Designing a minibinder against a DUF4279 domain

The surface this binder covers is made mostly of two strands of the target, together with the loops and a stretch of helix beside them. It mixes exposed backbone, hydrophobic side chains and scattered charges. The target is a DUF4279 domain-containing protein from Flavobacteriales, possibly just one domain of it, and the binder has 81 residues. Nothing here was tested at the bench: structures and effects on binding all come from a model.

Target sequence: MFQIGAKNTAKINFMMNIQRENGIDEVNCAFRMLNMSLDQFVEIQHSMVSLDLDFEMNEEYRNIIIDMNHKEDVNTIIQLCKKFNIKKGNIYCSIISSYDNGGFRLPSYIMYLIKEMQEIELDFSFVVC

Starting binder: MSLKPFDSFAFWVRVPPEALLSLLASSGTSINALVSAGGDVYVATVTAESDDDDDDEEVTIRFRRLPADSEEARRLLRRAR

The predicted pose of the binder on its target:
Amino acid sequence: MFQIGAKNTAKINFMMNIQRENGIDEVNCAFRMLNMSLDQFVEIQHSMVSLDLDFEMNEEYRNIIIDMNHKEDVNTIIQLCKKFNIKKGNIYCSIISSYDNGGFRLPSYIMYLIKEMQEIELDFSFVVC
Amino acid sequence: MSLKPFDSFAFWVRVPPEALLSLLASSGTSINALVSAGGDVYVATVTAESDDDDDDEEVTIRFRRLPADSEEARRLLRRAR
Repeated sequence: MFQIGAKNTAKINFMMNIQRENGIDEVNCAFRMLNMSLDQFVEIQHSMVSLDLDFEMNEEYRNIIIDMNHKEDVNTIIQLCKKFNIKKGNIYCSIISSYDNGGFRLPSYIMYLIKEMQEIELDFSFVVC
Repeated sequence: MSLKPFDSFAFWVRVPPEALLSLLASSGTSINALVSAGGDVYVATVTAESDDDDDDEEVTIRFRRLPADSEEARRLLRRAR
């Protein structure tokens, strides 16, 4: 079962009416480790200092959010997950579209991540302007 | 020609792990959802496809608008209540 939410935002001026047949308009993808135990959060935090990743951390909720821009980011994420025996994850794709219809295909490196991990939740967030 | 500013909207679709696994296990299947935003109805569809020549699965999400004044949109909204 999946969940759906929707909201209107204040007017956003979107300066482009570029038609793409079945392409991705603009996508930002991240891997998220949510609500970890304190011990796990601290251990992963220490290990991540030396990794070549773009990430943010939230200490209050013990969340780590790692940008996925290329295949190498995904390979690093997989090794991190193996090291700490992380089997669950969330993939968040933020999509911006200038049309009231559209679509995108998940990049192959993200499909590779989904196949390597056992419990992946997949979130799509859309802004249509 | 000019760009026309429009009311923007945002929505989200979440695929839980069990639904994602089920989707990937049954190539050619899809999940459809109705989303109400900005006075219109949208259909969001998540599909998994595989190429007959290889086992690479692709996950695609698509959305399209059904204008709120259409007969199809009115029927769908009444059913969803």

At the outset, the binder's first strand pairs with target residues 122 to 128, and its fourth strand with target residues 100 to 106. Every change is made in the binder, and each candidate is built on, and compared with, the best design so far.

1. What happens when I61V takes one carbon off a side chain in the fourth strand? Predicted binding stays about the same. Isoleucine rests against the target's F104, F124 and F126, while valine reaches only the first two and keeps the backbone hydrogen bond to F104. As the binder shifts, other contacts come and go, perhaps offsetting the loss. The starting design stays in place.

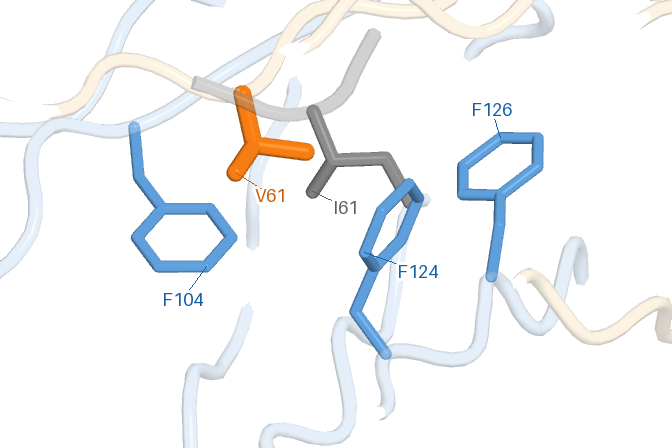
I61V beside target F104, F124 and F126, with the old side chain in gray, the new one in orange and target residues in blue. Only one of the repeated predictions is pictured each time, with dashes for its possible hydrogen bonds; the text counts only contacts that most of the models share.

2. How does E57L, trading an acid for a hydrophobic residue in the same strand, affect the design? Computed binding goes up. The glutamate only grazes target M111 and K115, and the leucine only grazes M111, so local contacts explain little. The binder does settle differently, bringing its F6 against target D100. E57L is carried forward.

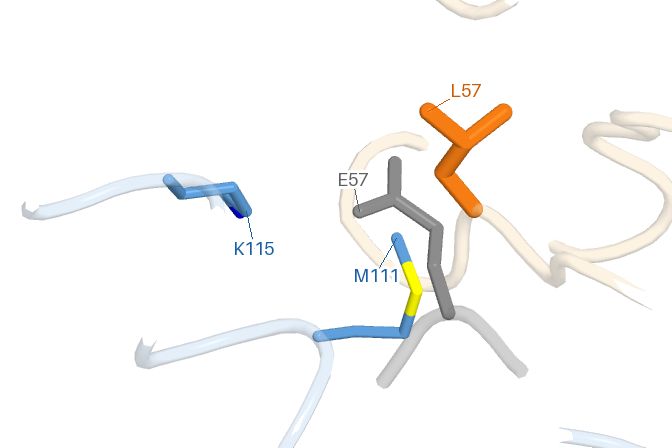
E57L with target M111 and K115.

3. What do L20Y/T45M/R65P do together? Predicted binding is far weaker, and the model cannot place the binder with confidence. Binder L20, in the first helix, had nestled among target I114, I120 and L122, where tyrosine may be too bulky. R65 had a salt bridge and a backbone hydrogen bond to target D100, and proline has neither a charge nor a backbone NH. T45 had no lasting contact. The blame cannot be divided, and none of the three is kept.

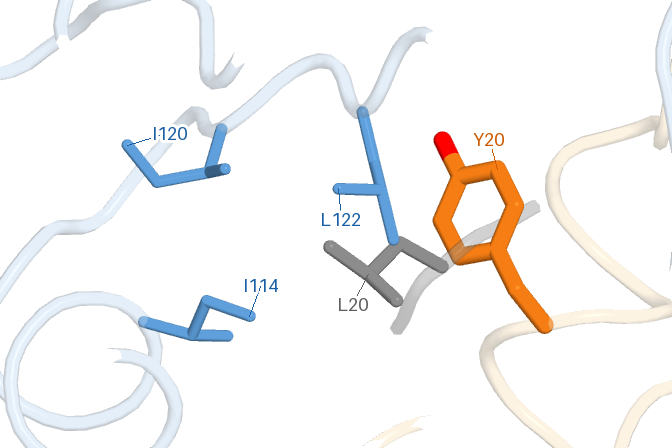
L20Y, laid onto the earlier design's pose, with target I114, I120 and L122.

4. And F11L/L20F/I61T, which alter three hydrophobic positions? This is a much poorer predicted binder, again with no reliable placement. In the first strand, leucine replaces a ring that lay against target F126. Position 20 grows larger, and position 61 brings a hydroxyl toward three target phenylalanines. Any of these could spoil the packing, and the set is dropped.

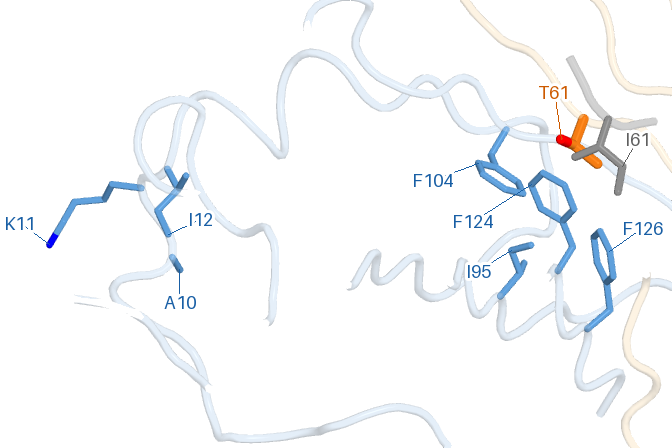
I61T among target residues including F104, F124 and F126.

5. What follows when F63L swaps a ring in the fourth strand for a branched side chain? The candidate underperforms in silico. Phenylalanine spreads across target S97, D100, N101, G102, F126 and V128. Leucine keeps the backbone bond to G102 but packs only against F126, which suggests that this site rewards a broad, flat side chain. A new salt bridge from binder D56 to target K115 does not make up the difference, so F63L is discarded.

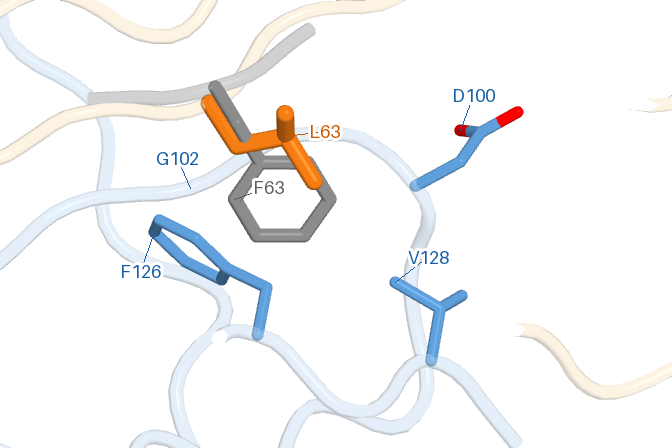
F63L, with the old binder laid onto the new pose, near target D100, G102, F126 and V128.

6. How does L3N/A33F/F63Y fare? Predicted binding is stronger. Tyrosine keeps a ring against target D100, N101, G102 and F126, and adds hydrogen bonds to target S97 and the backbone of Y99, as its hydroxyl allows. Neither N3 in the binder's opening loop nor F33 in its second strand holds a steady contact, while the bridge from binder D56 to target K115 appears again. Tyrosine is a tempting explanation, but it is not tested alone. All three changes join the best design so far.

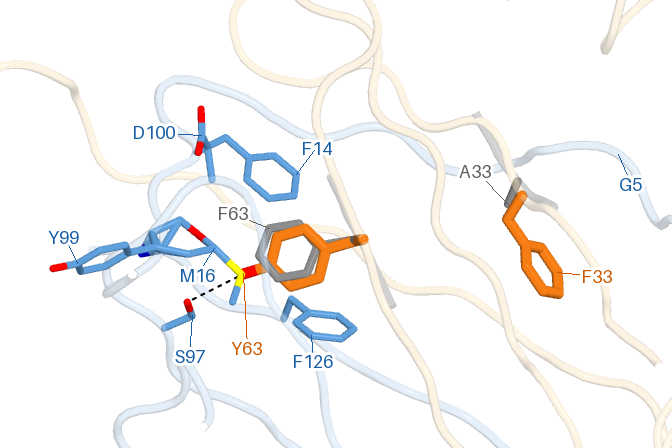
F63Y and A33F, with target residues including S97, Y99, D100 and F126.

7. Does it matter which positive residue sits next door, as R64K asks? Computed binding hardly moves. Arginine and lysine both merely brush target D100 and N101, so little seems to depend on the choice. Binder Y63 gains a hydrogen bond to the backbone of target N101 without evident benefit, and R64 stays.

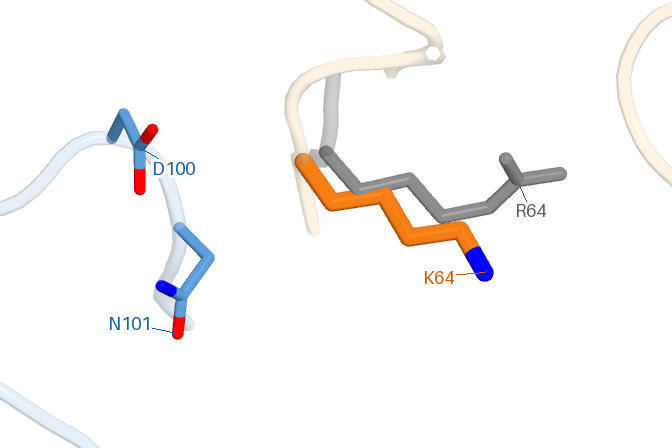
R64K with target D100 and N101.

8. What about D7H/D56G/R64Y, two loop changes and one in the fourth strand? The combination is predicted to diminish binding sharply. Tyrosine finds new packing on target M16, I18 and N101, and histidine skims target V128 and C129. Glycine, however, gives up the salt bridge to target K115, and in the shifted complex binder V13 and R14 stop packing on target F124 and E121, respectively. New contacts evidently do not guarantee a better prediction. No single culprit can be named, and the set is rejected.

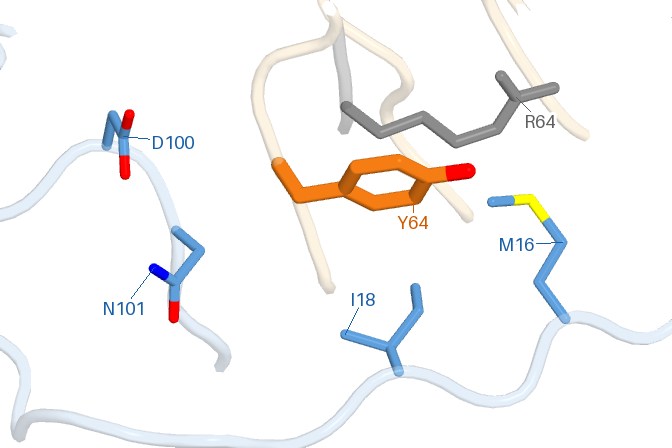
R64Y with target M16, I18, D100 and N101.

9. Where does D7L/N32A/D56W take the design? Computed binding goes down. Tryptophan lies against target R105 in place of the bridge to K115, L7 just reaches target V128, and position 32 stays out of steady contact. The strand pairing also slips, with binder L57 taking over from V59 as the partner of target L106. Both candidates that replace D56 lose ground, but both also alter D7, so the bridge's importance is only a suspicion. These changes are left behind.

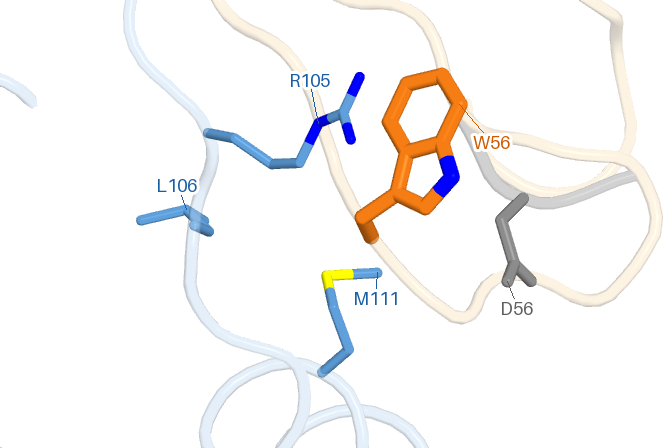
D56W, with the old binder laid onto the new pose, near target R105, L106 and M111.

10. What does the extra carbon of V59L do in the fourth strand? Predicted binding is essentially unchanged. Like valine, leucine pairs its backbone with target L106 and packs on L106 and M111. This hydrophobic patch apparently accepts either size, and a few polar contacts gained elsewhere bring no clear advantage. V59 remains.

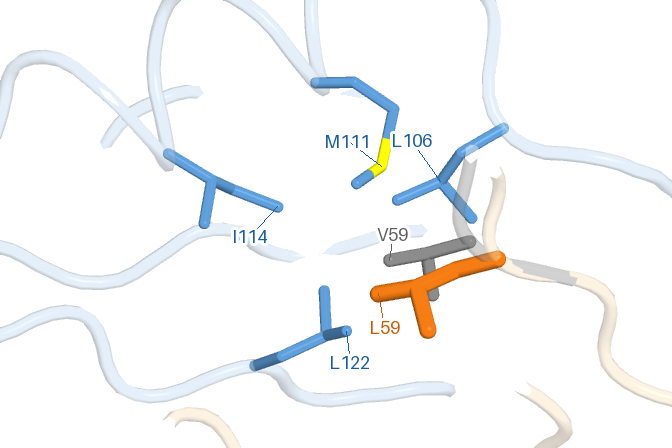
V59L with target L106, M111, I114 and L122.

11. What comes of F9A, which cuts a first-strand ring down to a methyl group? The candidate outperforms the best design so far in silico. Alanine loses the packing on target V128 but preserves the backbone bond to it. The binder shifts: its K4 meets target C129, Y63 bonds to the backbone of target N101, and R65 regains its backbone bond to target D100, though binder A10 leaves target V127. Perhaps the ring was hindering a better overall fit. F9A is adopted.

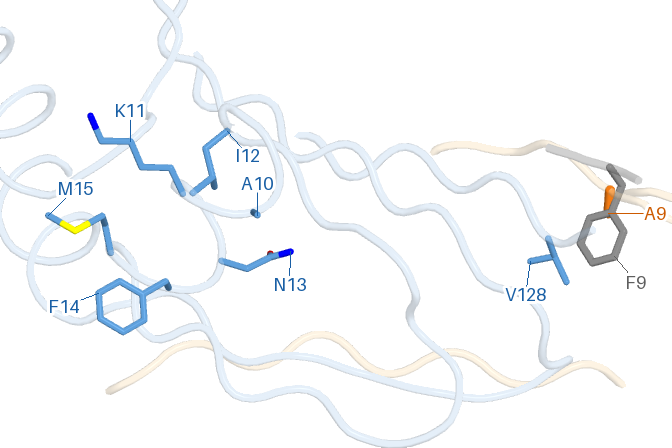
F9A with target residues including I12, F14 and V128.

12. How does the third strand respond to V46L? The result is an equally good predicted binder, or nearly so. Both side chains lean on target F124, so the longer one seems to do the same job. Added packing between binder V15 and target L122 makes no clear difference, and V46 is retained.

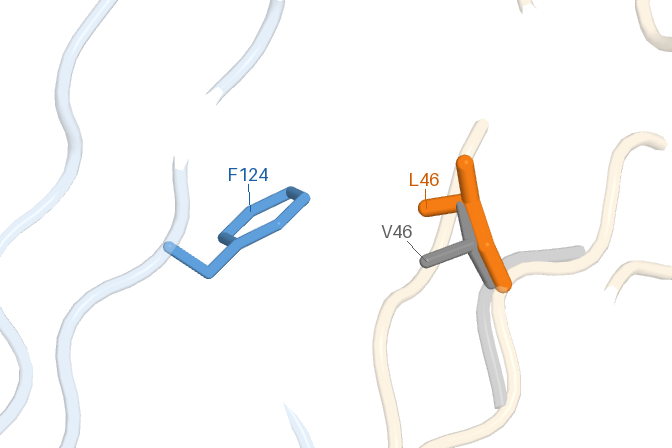
V46L with target F124.

13. What is the effect of V13E/R14T/L20F? Computed binding falls steeply, and no dependable complex emerges. Glutamate puts a charge where binder V13 packed on target F124, and threonine cannot make R14's salt bridges to target E121 and D123. This is also another failed candidate with a ring at position 20, though that change is never made alone. All three are plausible causes, and none goes forward.

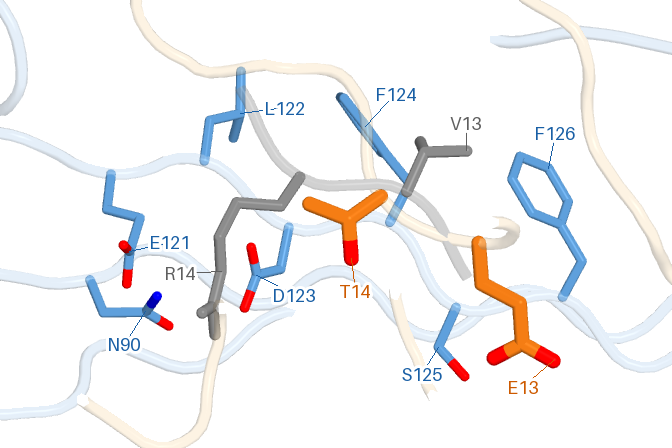
R14T and V13E, laid onto the earlier design's pose, with target residues including E121, D123 and F124.

14. What happens when R65D reverses a charge in the fourth strand? Predicted binding becomes much weaker. Arginine held target D100 through a salt bridge, packing and a backbone bond, whereas aspartate keeps no steady contact, presumably because the two acids repel. The binder's opening loop also loses its packing on target Y99 and C129. As a lone change, this points to R65 as an anchor, consistent with the poor showing of the proline-containing candidate. Arginine stays.

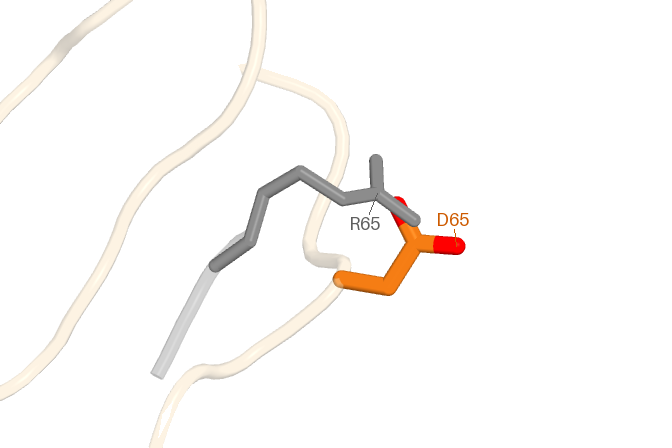
R65D, with the old binder laid onto the new pose and no target residue near enough to draw.

15. How does W12F, a smaller ring in the first strand, compare? It performs about the same in silico. Tryptophan lies on target S125, and phenylalanine on both S125 and D123, while binder K4 and V46 lose packing contacts. Either ring appears adequate, and W12 is kept.

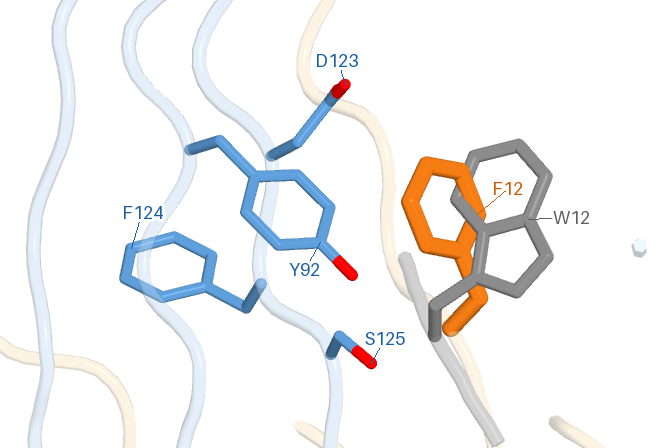
W12F, with the old binder laid onto the new pose, near target Y92, D123, F124 and S125.

16. What does S30T, adding a methyl group in the second strand, bring? Computed binding holds level. Neither residue makes lasting contact with the target, which fits the absence of an effect. The change is not taken up.

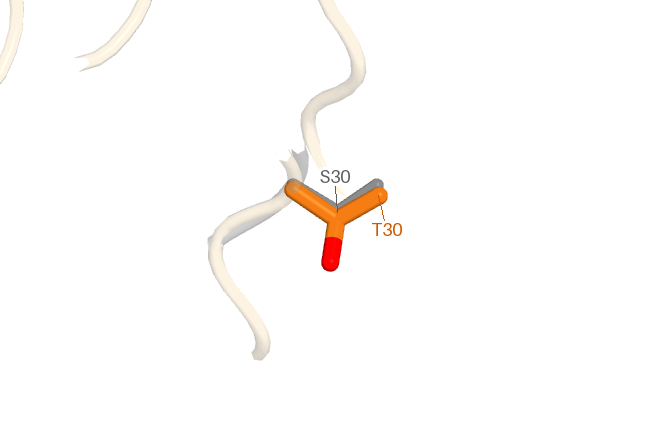
S30T, with no target residue close enough to be shown.

The best design overall is candidate 11, which carries L3N/F9A/A33F/E57L/F63Y. Its predicted binding is far stronger than the starting design's, and its interface is modelled with confidence.

Final binder: MSNKPFDSAAFWVRVPPEALLSLLASSGTSINFLVSAGGDVYVATVTAESDDDDDDLEVTIRYRRLPADSEEARRLLRRAR

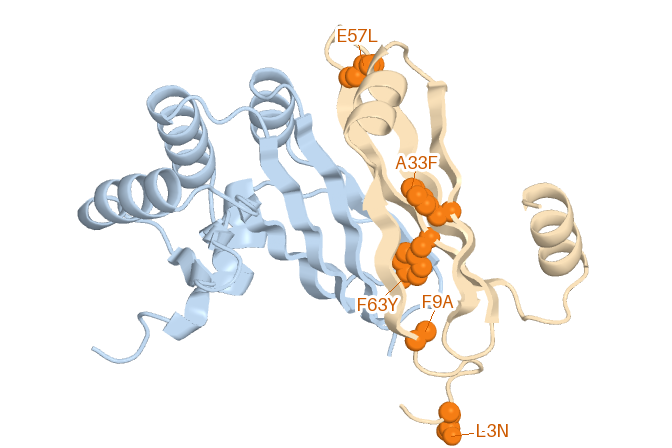
The whole final complex, with the target in pale blue, the binder in pale orange and side chains that differ from the start as orange spheres.

So what does this target want? The predictions favor backbone pairing along both target strands, through binder positions 9, 11, 13 and 15 on one side and 59, 61, 63 and 65 on the other. Hydrophobic side chains at binder 11, 13, 20, 46, 59 and 61 cover the target's nonpolar patch, including F104, L106, I114, L122, F124 and F126, with modest size differences tolerated at 46, 59 and 61. The predictions also favor a small residue at binder 9, leucine over glutamate at 57, arginine at 65 facing target D100, and a ring at 63, where tyrosine adds hydrogen bonds.

The clearest things to avoid are an acid at binder 65 and leucine in place of the ring at 63. With less certainty, since the evidence comes from combined changes, the predictions argue against rings at binder 20, polar replacements at 13 and 61, and giving up the salt bridges from binder R14 to target E121 and D123 or from binder D56 to target K115.